Student: The target is the bacterial protease synthase and sporulation negative regulatory protein PAI 1. Its site spans helices, strands and loops, mixing aromatic and charged side chains.

The target sequence is: MFVIKKLDTVNEIQKLARLAEVIWHEHFPGLISEEQINYMVAQFQSESAIRDQLENKGYTYFLGYTDDELIGYCGVCPEKDTKRLFLSKLYIRKDQRGHGYARQLFNQAIALARTMNMQAIYLTCNKFNEHSLAVYDQMGFRTIDAVQTEIGEGFIMDDYIMQYDL

The starting design, an 88-residue minibinder, is: GEERFFQSLKGLEEALELREEKIRRAGSPRERRLLELEYETAASWYQRALAYFEARASGSPEARRRFAAAKRRFDRASAALKEFEARQ

The two are predicted to dock like this:
Amino acid sequence: MFVIKKLDTVNEIQKLARLAEVIWHEHFPGLISEEQINYMVAQFQSESAIRDQLENKGYTYFLGYTDDELIGYCGVCPEKDTKRLFLSKLYIRKDQRGHGYARQLFNQAIALARTMNMQAIYLTCNKFNEHSLAVYDQMGFRTIDAVQTEIGEGFIMDDYIMQYDL
Amino acid sequence: GEERFFQSLKGLEEALELREEKIRRAGSPRERRLLELEYETAASWYQRALAYFEARASGSPEARRRFAAAKRRFDRASAALKEFEARQ
Repeated sequence: MFVIKKLDTVNEIQKLARLAEVIWHEHFPGLISEEQINYMVAQFQSESAIRDQLENKGYTYFLGYTDDELIGYCGVCPEKDTKRLFLSKLYIRKDQRGHGYARQLFNQAIALARTMNMQAIYLTCNKFNEHSLAVYDQMGFRTIDAVQTEIGEGFIMDDYIMQYDL
Repeated sequence: GEERFFQSLKGLEEALELREEKIRRAGSPRERRLLELEYETAASWYQRALAYFEARASGSPEARRRFAAAKRRFDRASAALKEFEARQ
């Protein structure tokens, strides 16, 4: 049975960090080196990174369990100036996909956004990521803008902003 | 920043896998060529992004040379796609 719980304990942070490591090592064979995966996980999905997000950046995490095993998660962060909830992370372990669990996690993000009186949920999705753009469109997101973000040395991330109105 | 790039890495890999499947299923030589150029542009963009973060984390001359090479690869792929599309 799939059960969702809001992250609120140190033990859960540790479980999430271990799952994030598993998921990222599952998904990048042949495209990124293991060293690069380790770097990126340490920067953004480690126990200390997750704790910083919770304590200093306003994140909420929803954890998805089957049979007491953590198999997926969703991370969100409110933007009060625009009254929007930023959907930062939505991941399901590879062997658990195709059961509607990502939708159930997203439904928790919707419920939170409504409780916080947010007007929308939004995400950014790189223009090259046609699959995710289609998935988000199917979930009810609409593209509302395109932005270019310079991240250094002339490298530009070219993203669509997709929004789910509440 | 780096967090948005990190969260997009998984989606980009999945997109590249789907692009490979589209190439395998292409119905004409012209369609296949377009899909191949789109794949190379997306894949080289991805590799350039990774090389950028490696160079930034390492700081070594070798990592910076790899980033420069990856950037040249992306520039060539992007130009080839643009040229092909202009001849449609």

Tutor: Every structure and binding outcome here is a computer prediction, not a measurement. Each mutant is compared with the best design so far, which we call the working design.

Student: Is E20A, in the binder's second helix, a gain, a loss or a wash?

Tutor: A predicted loss. E20 has no steady contact with the target, and the mutant cannot be placed reliably, so the contacts don't explain it.

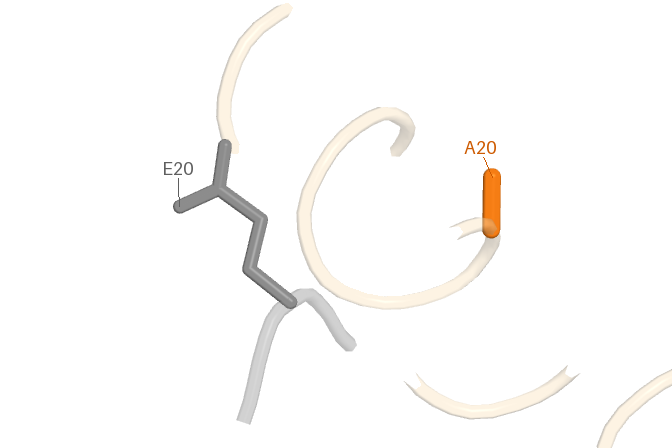
E20A is overlaid on the earlier pose, old side chain gray and new orange, with no target residue (blue in other close-ups) near enough to draw. The close-ups each come from a single predicted structure, whose polar contacts are dashed; the text follows the consensus of the predictions, so the two can differ.

Student: What is the expected effect of R56M, in the third helix?

Tutor: It is expected to diminish binding. R56 only grazes target I151, and the mutant's binding position is uncertain, leaving the cause unclear.

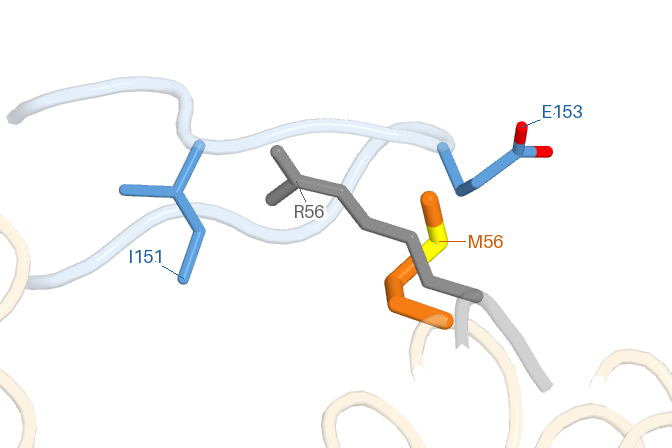
R56M is shown beside target I151 and E153.

Student: If we introduce R48Y in that helix, should the binder improve?

Tutor: Yes, improvement is expected, and this becomes the working design. Both side chains lie against F155 in a target loop, but an aromatic ring plausibly suits that partner better. Elsewhere, binder F74 gains contact with target F128, while binder E3 loses a hydrogen bond to target Q53.

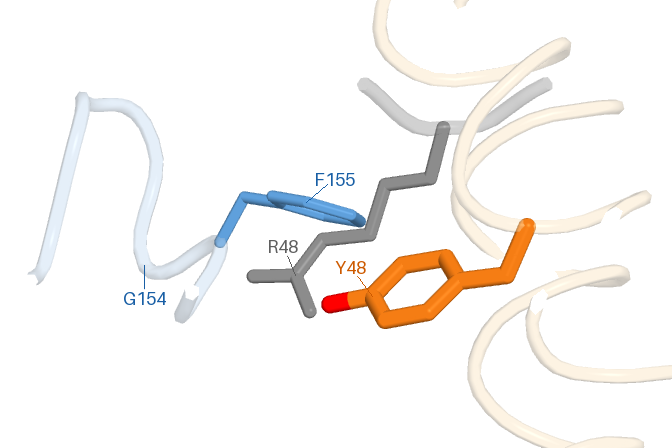
R48Y is shown with target G154 and F155.

Student: Would E3D in the first helix, together with W45S in the third, hurt the binder's grip?

Tutor: Yes, predicted binding is far weaker, with no trustworthy pose. E3 normally touches target F44, hydrogen-bonds to Q45 and forms a salt bridge with K89, while W45 rests against target N126, F128, F155 and M157. Serine probably cannot replace that broad surface, but this mutant doesn't separate the two changes.

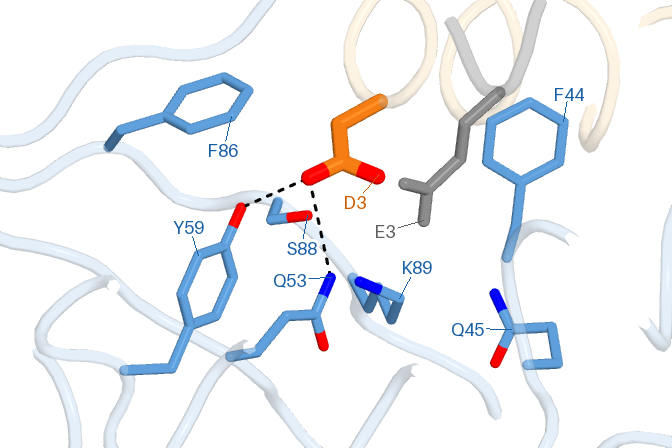
E3D is shown among target residues including F44, Q45 and K89.

Student: How does K10F, in the loop after the first helix, affect the bound state?

Tutor: It is predicted to stabilise it, and the change is kept. Lysine contacts target H27, F28 and Y91; phenylalanine contacts I23, H27 and Y91, preserving the backbone hydrogen bond to target N129. A neutral ring seems to suit this largely aromatic patch better than a positive charge.

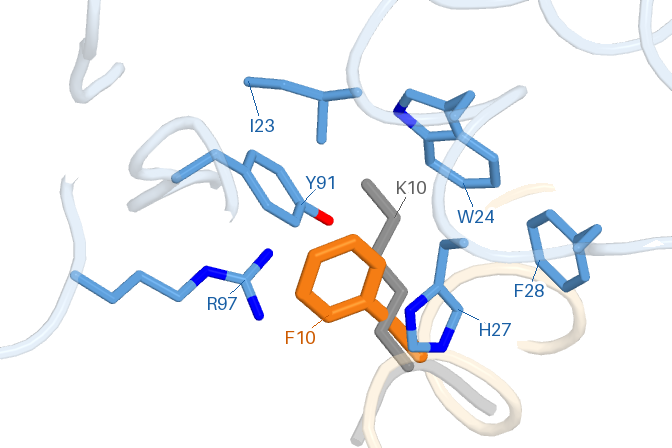
K10F is shown with target I23, W24, H27, F28, Y91 and R97.

Student: Is F10R worse at binding than the working design?

Tutor: Yes, it is predicted to be worse. Arginine retains target H27, Y91 and the backbone bond to N129, but loses I23. Both positive residues trail phenylalanine, perhaps partly because target R97 is nearby.

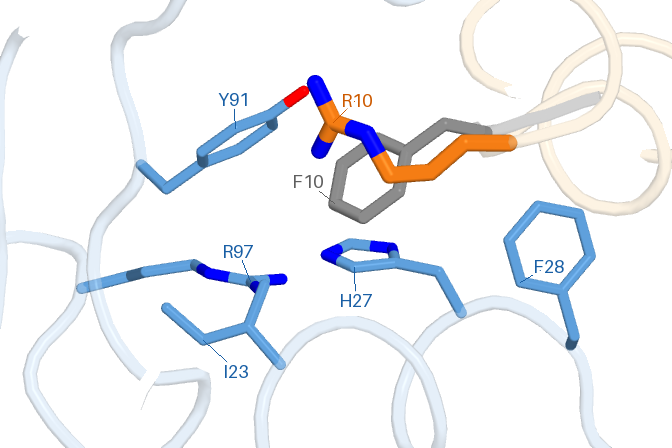
F10R is shown with target I23, H27, F28, Y91 and R97.

Student: A quick check on A15D with K22T, both in the second helix: gain, loss or wash?

Tutor: A large predicted gain, so both carry forward. Like alanine, D15 touches target N129, but it adds hydrogen bonds to the backbone of target E130 and H131. Those residues begin a helix, where exposed amide groups typically welcome a carboxylate. T22 gives up lysine's salt bridge to target E130. The new bonds are a plausible explanation, though neither change is tested alone.

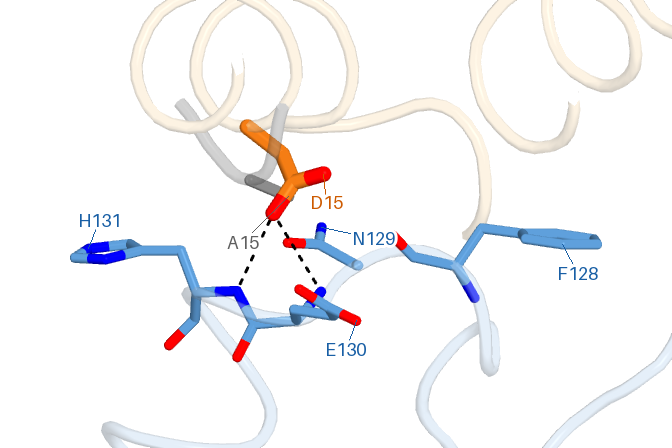
A15D is shown beside target F128, N129, E130 and H131.

Student: In short, what should F6M, in the first helix, do to binding?

Tutor: It is expected to have little effect, so F6 stays. Both residues nestle against target W24 and M40, and methionine also reaches F28. This patch apparently accepts either hydrophobic shape.

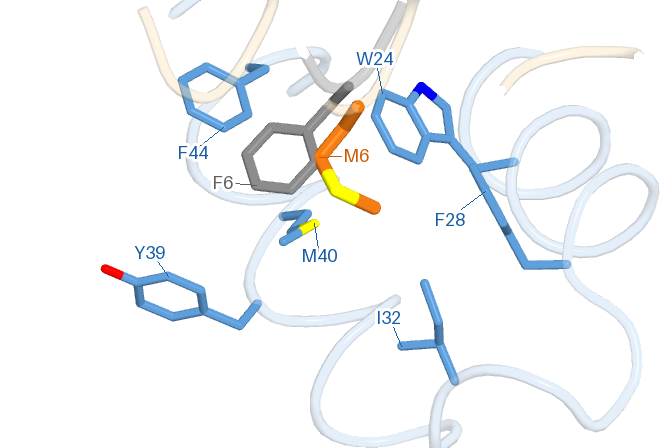
F6M is shown among target residues including W24, F28 and M40.

Student: Should we expect improvement from E3D alone?

Tutor: No, expect a decline. Aspartate keeps the salt bridge to target K89 and gains a hydrogen bond to Q53, but loses F44. Glutamate's extra carbon may let it pair charges while still touching that ring.

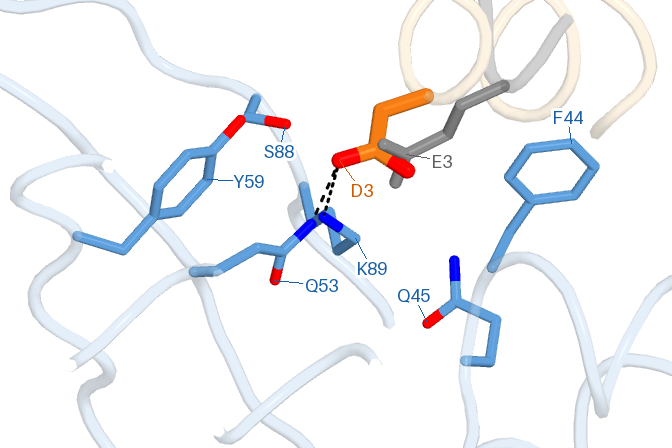
E3D is shown with target residues including F44, Q53 and K89.

Student: Would E54Y, in the third helix, loosen the binder's hold?

Tutor: Yes, it weakens predicted binding. E54 has no consistent partner, whereas tyrosine meets target Q36, Y39 and M40. However, the binder shifts, its E3 losing the salt bridge to target K89 and its F5 leaving target F155. The new packing may cost more than it earns.

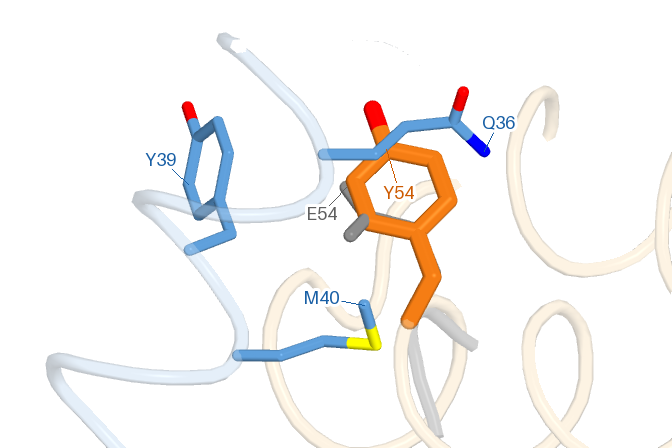
E54Y is shown near target Q36, Y39 and M40, with the old binder overlaid on the new pose.

Student: How would you characterise the impact of Y52R, also in the third helix?

Tutor: The modelled bound state is greatly destabilised. Tyrosine lies against target I151, E153 and F155 and hydrogen-bonds to the I151 backbone. Arginine keeps most of this, trading E153 for contact and a hydrogen bond with the target's G152 backbone, while binder F53 loses target Q36. The contacts hardly explain so large a drop; perhaps the rigid ring fits this loop better.

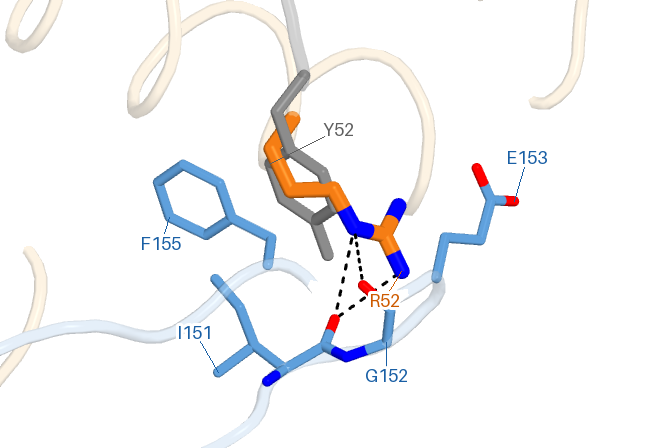
Y52R is shown with target I151, G152, E153 and F155.

Student: Does E13I, in the second helix, bind worse than the working design?

Tutor: Yes, far worse in the prediction. Glutamate only brushes target H27, P29 and L31, whereas isoleucine presses against H27, F28 and L31. Meanwhile, binder L9 loses target F28 and binder F10 loses target H27, suggesting that isoleucine displaces its neighbours.

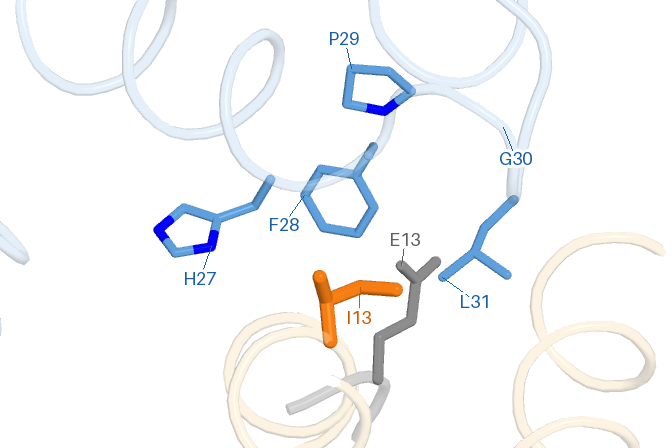
E13I is shown beside target H27, F28, P29, G30 and L31.

Student: And R19K, further along that helix: gain, loss or wash?

Tutor: A computed loss. Lysine preserves the salt bridge to target E130, but loses arginine's packing there and its hydrogen bond to the backbone of target F128. Arginine's branched tip seems to offer more than charge alone.

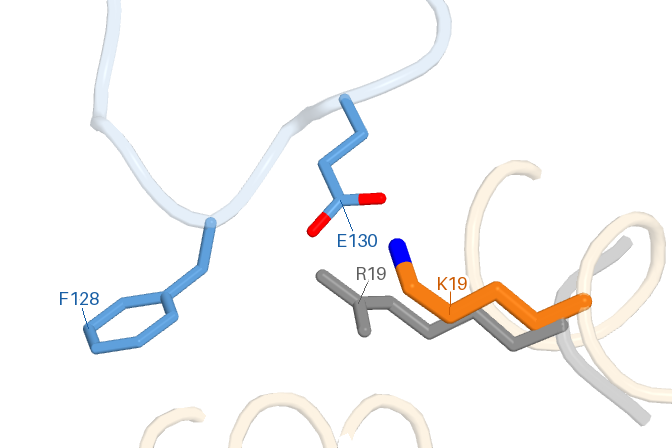
R19K is shown with target F128 and E130.

Student: What effect is expected from E13Y combined with A42I, in the third helix?

Tutor: Binding is expected to fall sharply. Y13 settles against target H27, P29 and L31, which glutamate only skims, and I42 touches target F128 as alanine does. Binder F10 loses its backbone bond to target N129, and binder T41 leaves target F128. Added bulk at either position could be responsible.

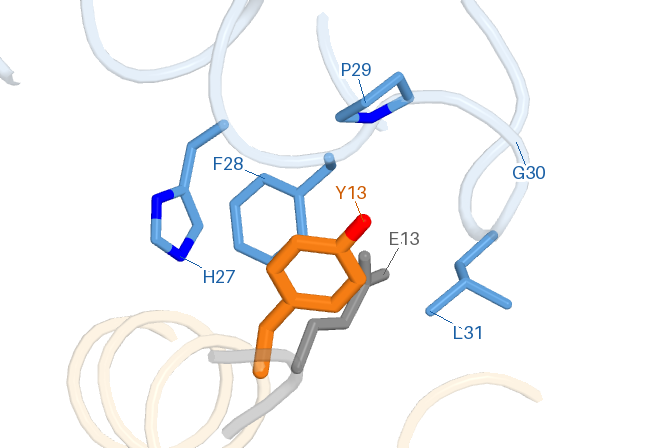
E13Y is shown beside target H27, F28, P29, G30 and L31.

Student: If we introduce E3H, should the binder improve?

Tutor: No, expect a steep decline. Histidine still touches target F44 but loses the salt bridge to K89. Aspartate keeps that bridge and suffers less, which suggests the negative charge matters most here.

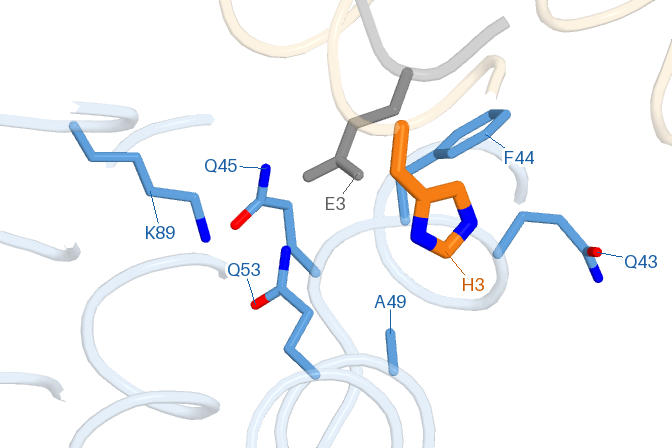
E3H is shown among target residues including F44, Q53 and K89.

Student: Would D15G with Y48Q hurt the binder's grip?

Tutor: Yes, predicted binding weakens greatly. Glycine loses aspartate's contact with target N129 and its bonds to the E130 and H131 backbone, scarcely reaching H131. Q48 still meets target F155, but without a ring. Either loss may contribute, and the working design stands.

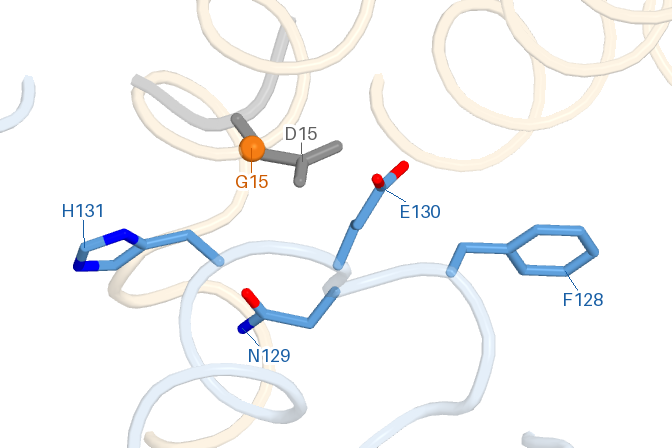
D15G is shown with target F128, N129, E130 and H131.

Student: Which design comes out best overall?

Tutor: The one carrying K10F, A15D, K22T and R48Y. It is predicted to bind far better than the start, and its interface is modelled with confidence.

Its sequence is: GEERFFQSLFGLEEDLELREETIRRAGSPRERRLLELEYETAASWYQYALAYFEARASGSPEARRRFAAAKRRFDRASAALKEFEARQ

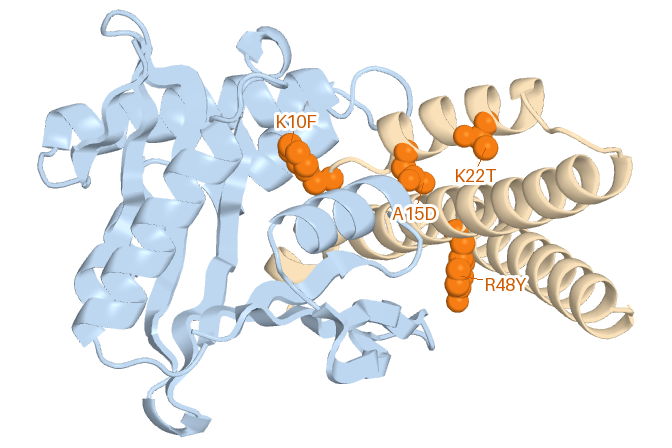
The final complex shows the target in pale blue and the binder in pale orange, with changed side chains as orange spheres.

Student: What does this target want from a binder?

Tutor: The predictions favour aromatic rings at binder position 10, against target I23, H27 and Y91, and at positions 48 and 52, around target F155. Binder W45 covers target F128 and F155 and looks worth keeping, though it is never changed alone. Position 6 accepts phenylalanine or methionine.

For polar contacts, they favour glutamate at binder position 3 for target K89 and F44, and arginine at 19 for target E130 and the F128 backbone. Aspartate at 15, which bonds to the start of a target helix, is favoured in combination with threonine at 22.

They argue against a positive charge at binder position 10 or 52, isoleucine and possibly tyrosine at 13, and tyrosine at 54. At those last two positions, new contacts come with the loss of established ones. They also favour keeping binder E20 and R56, even though neither makes much contact with the target.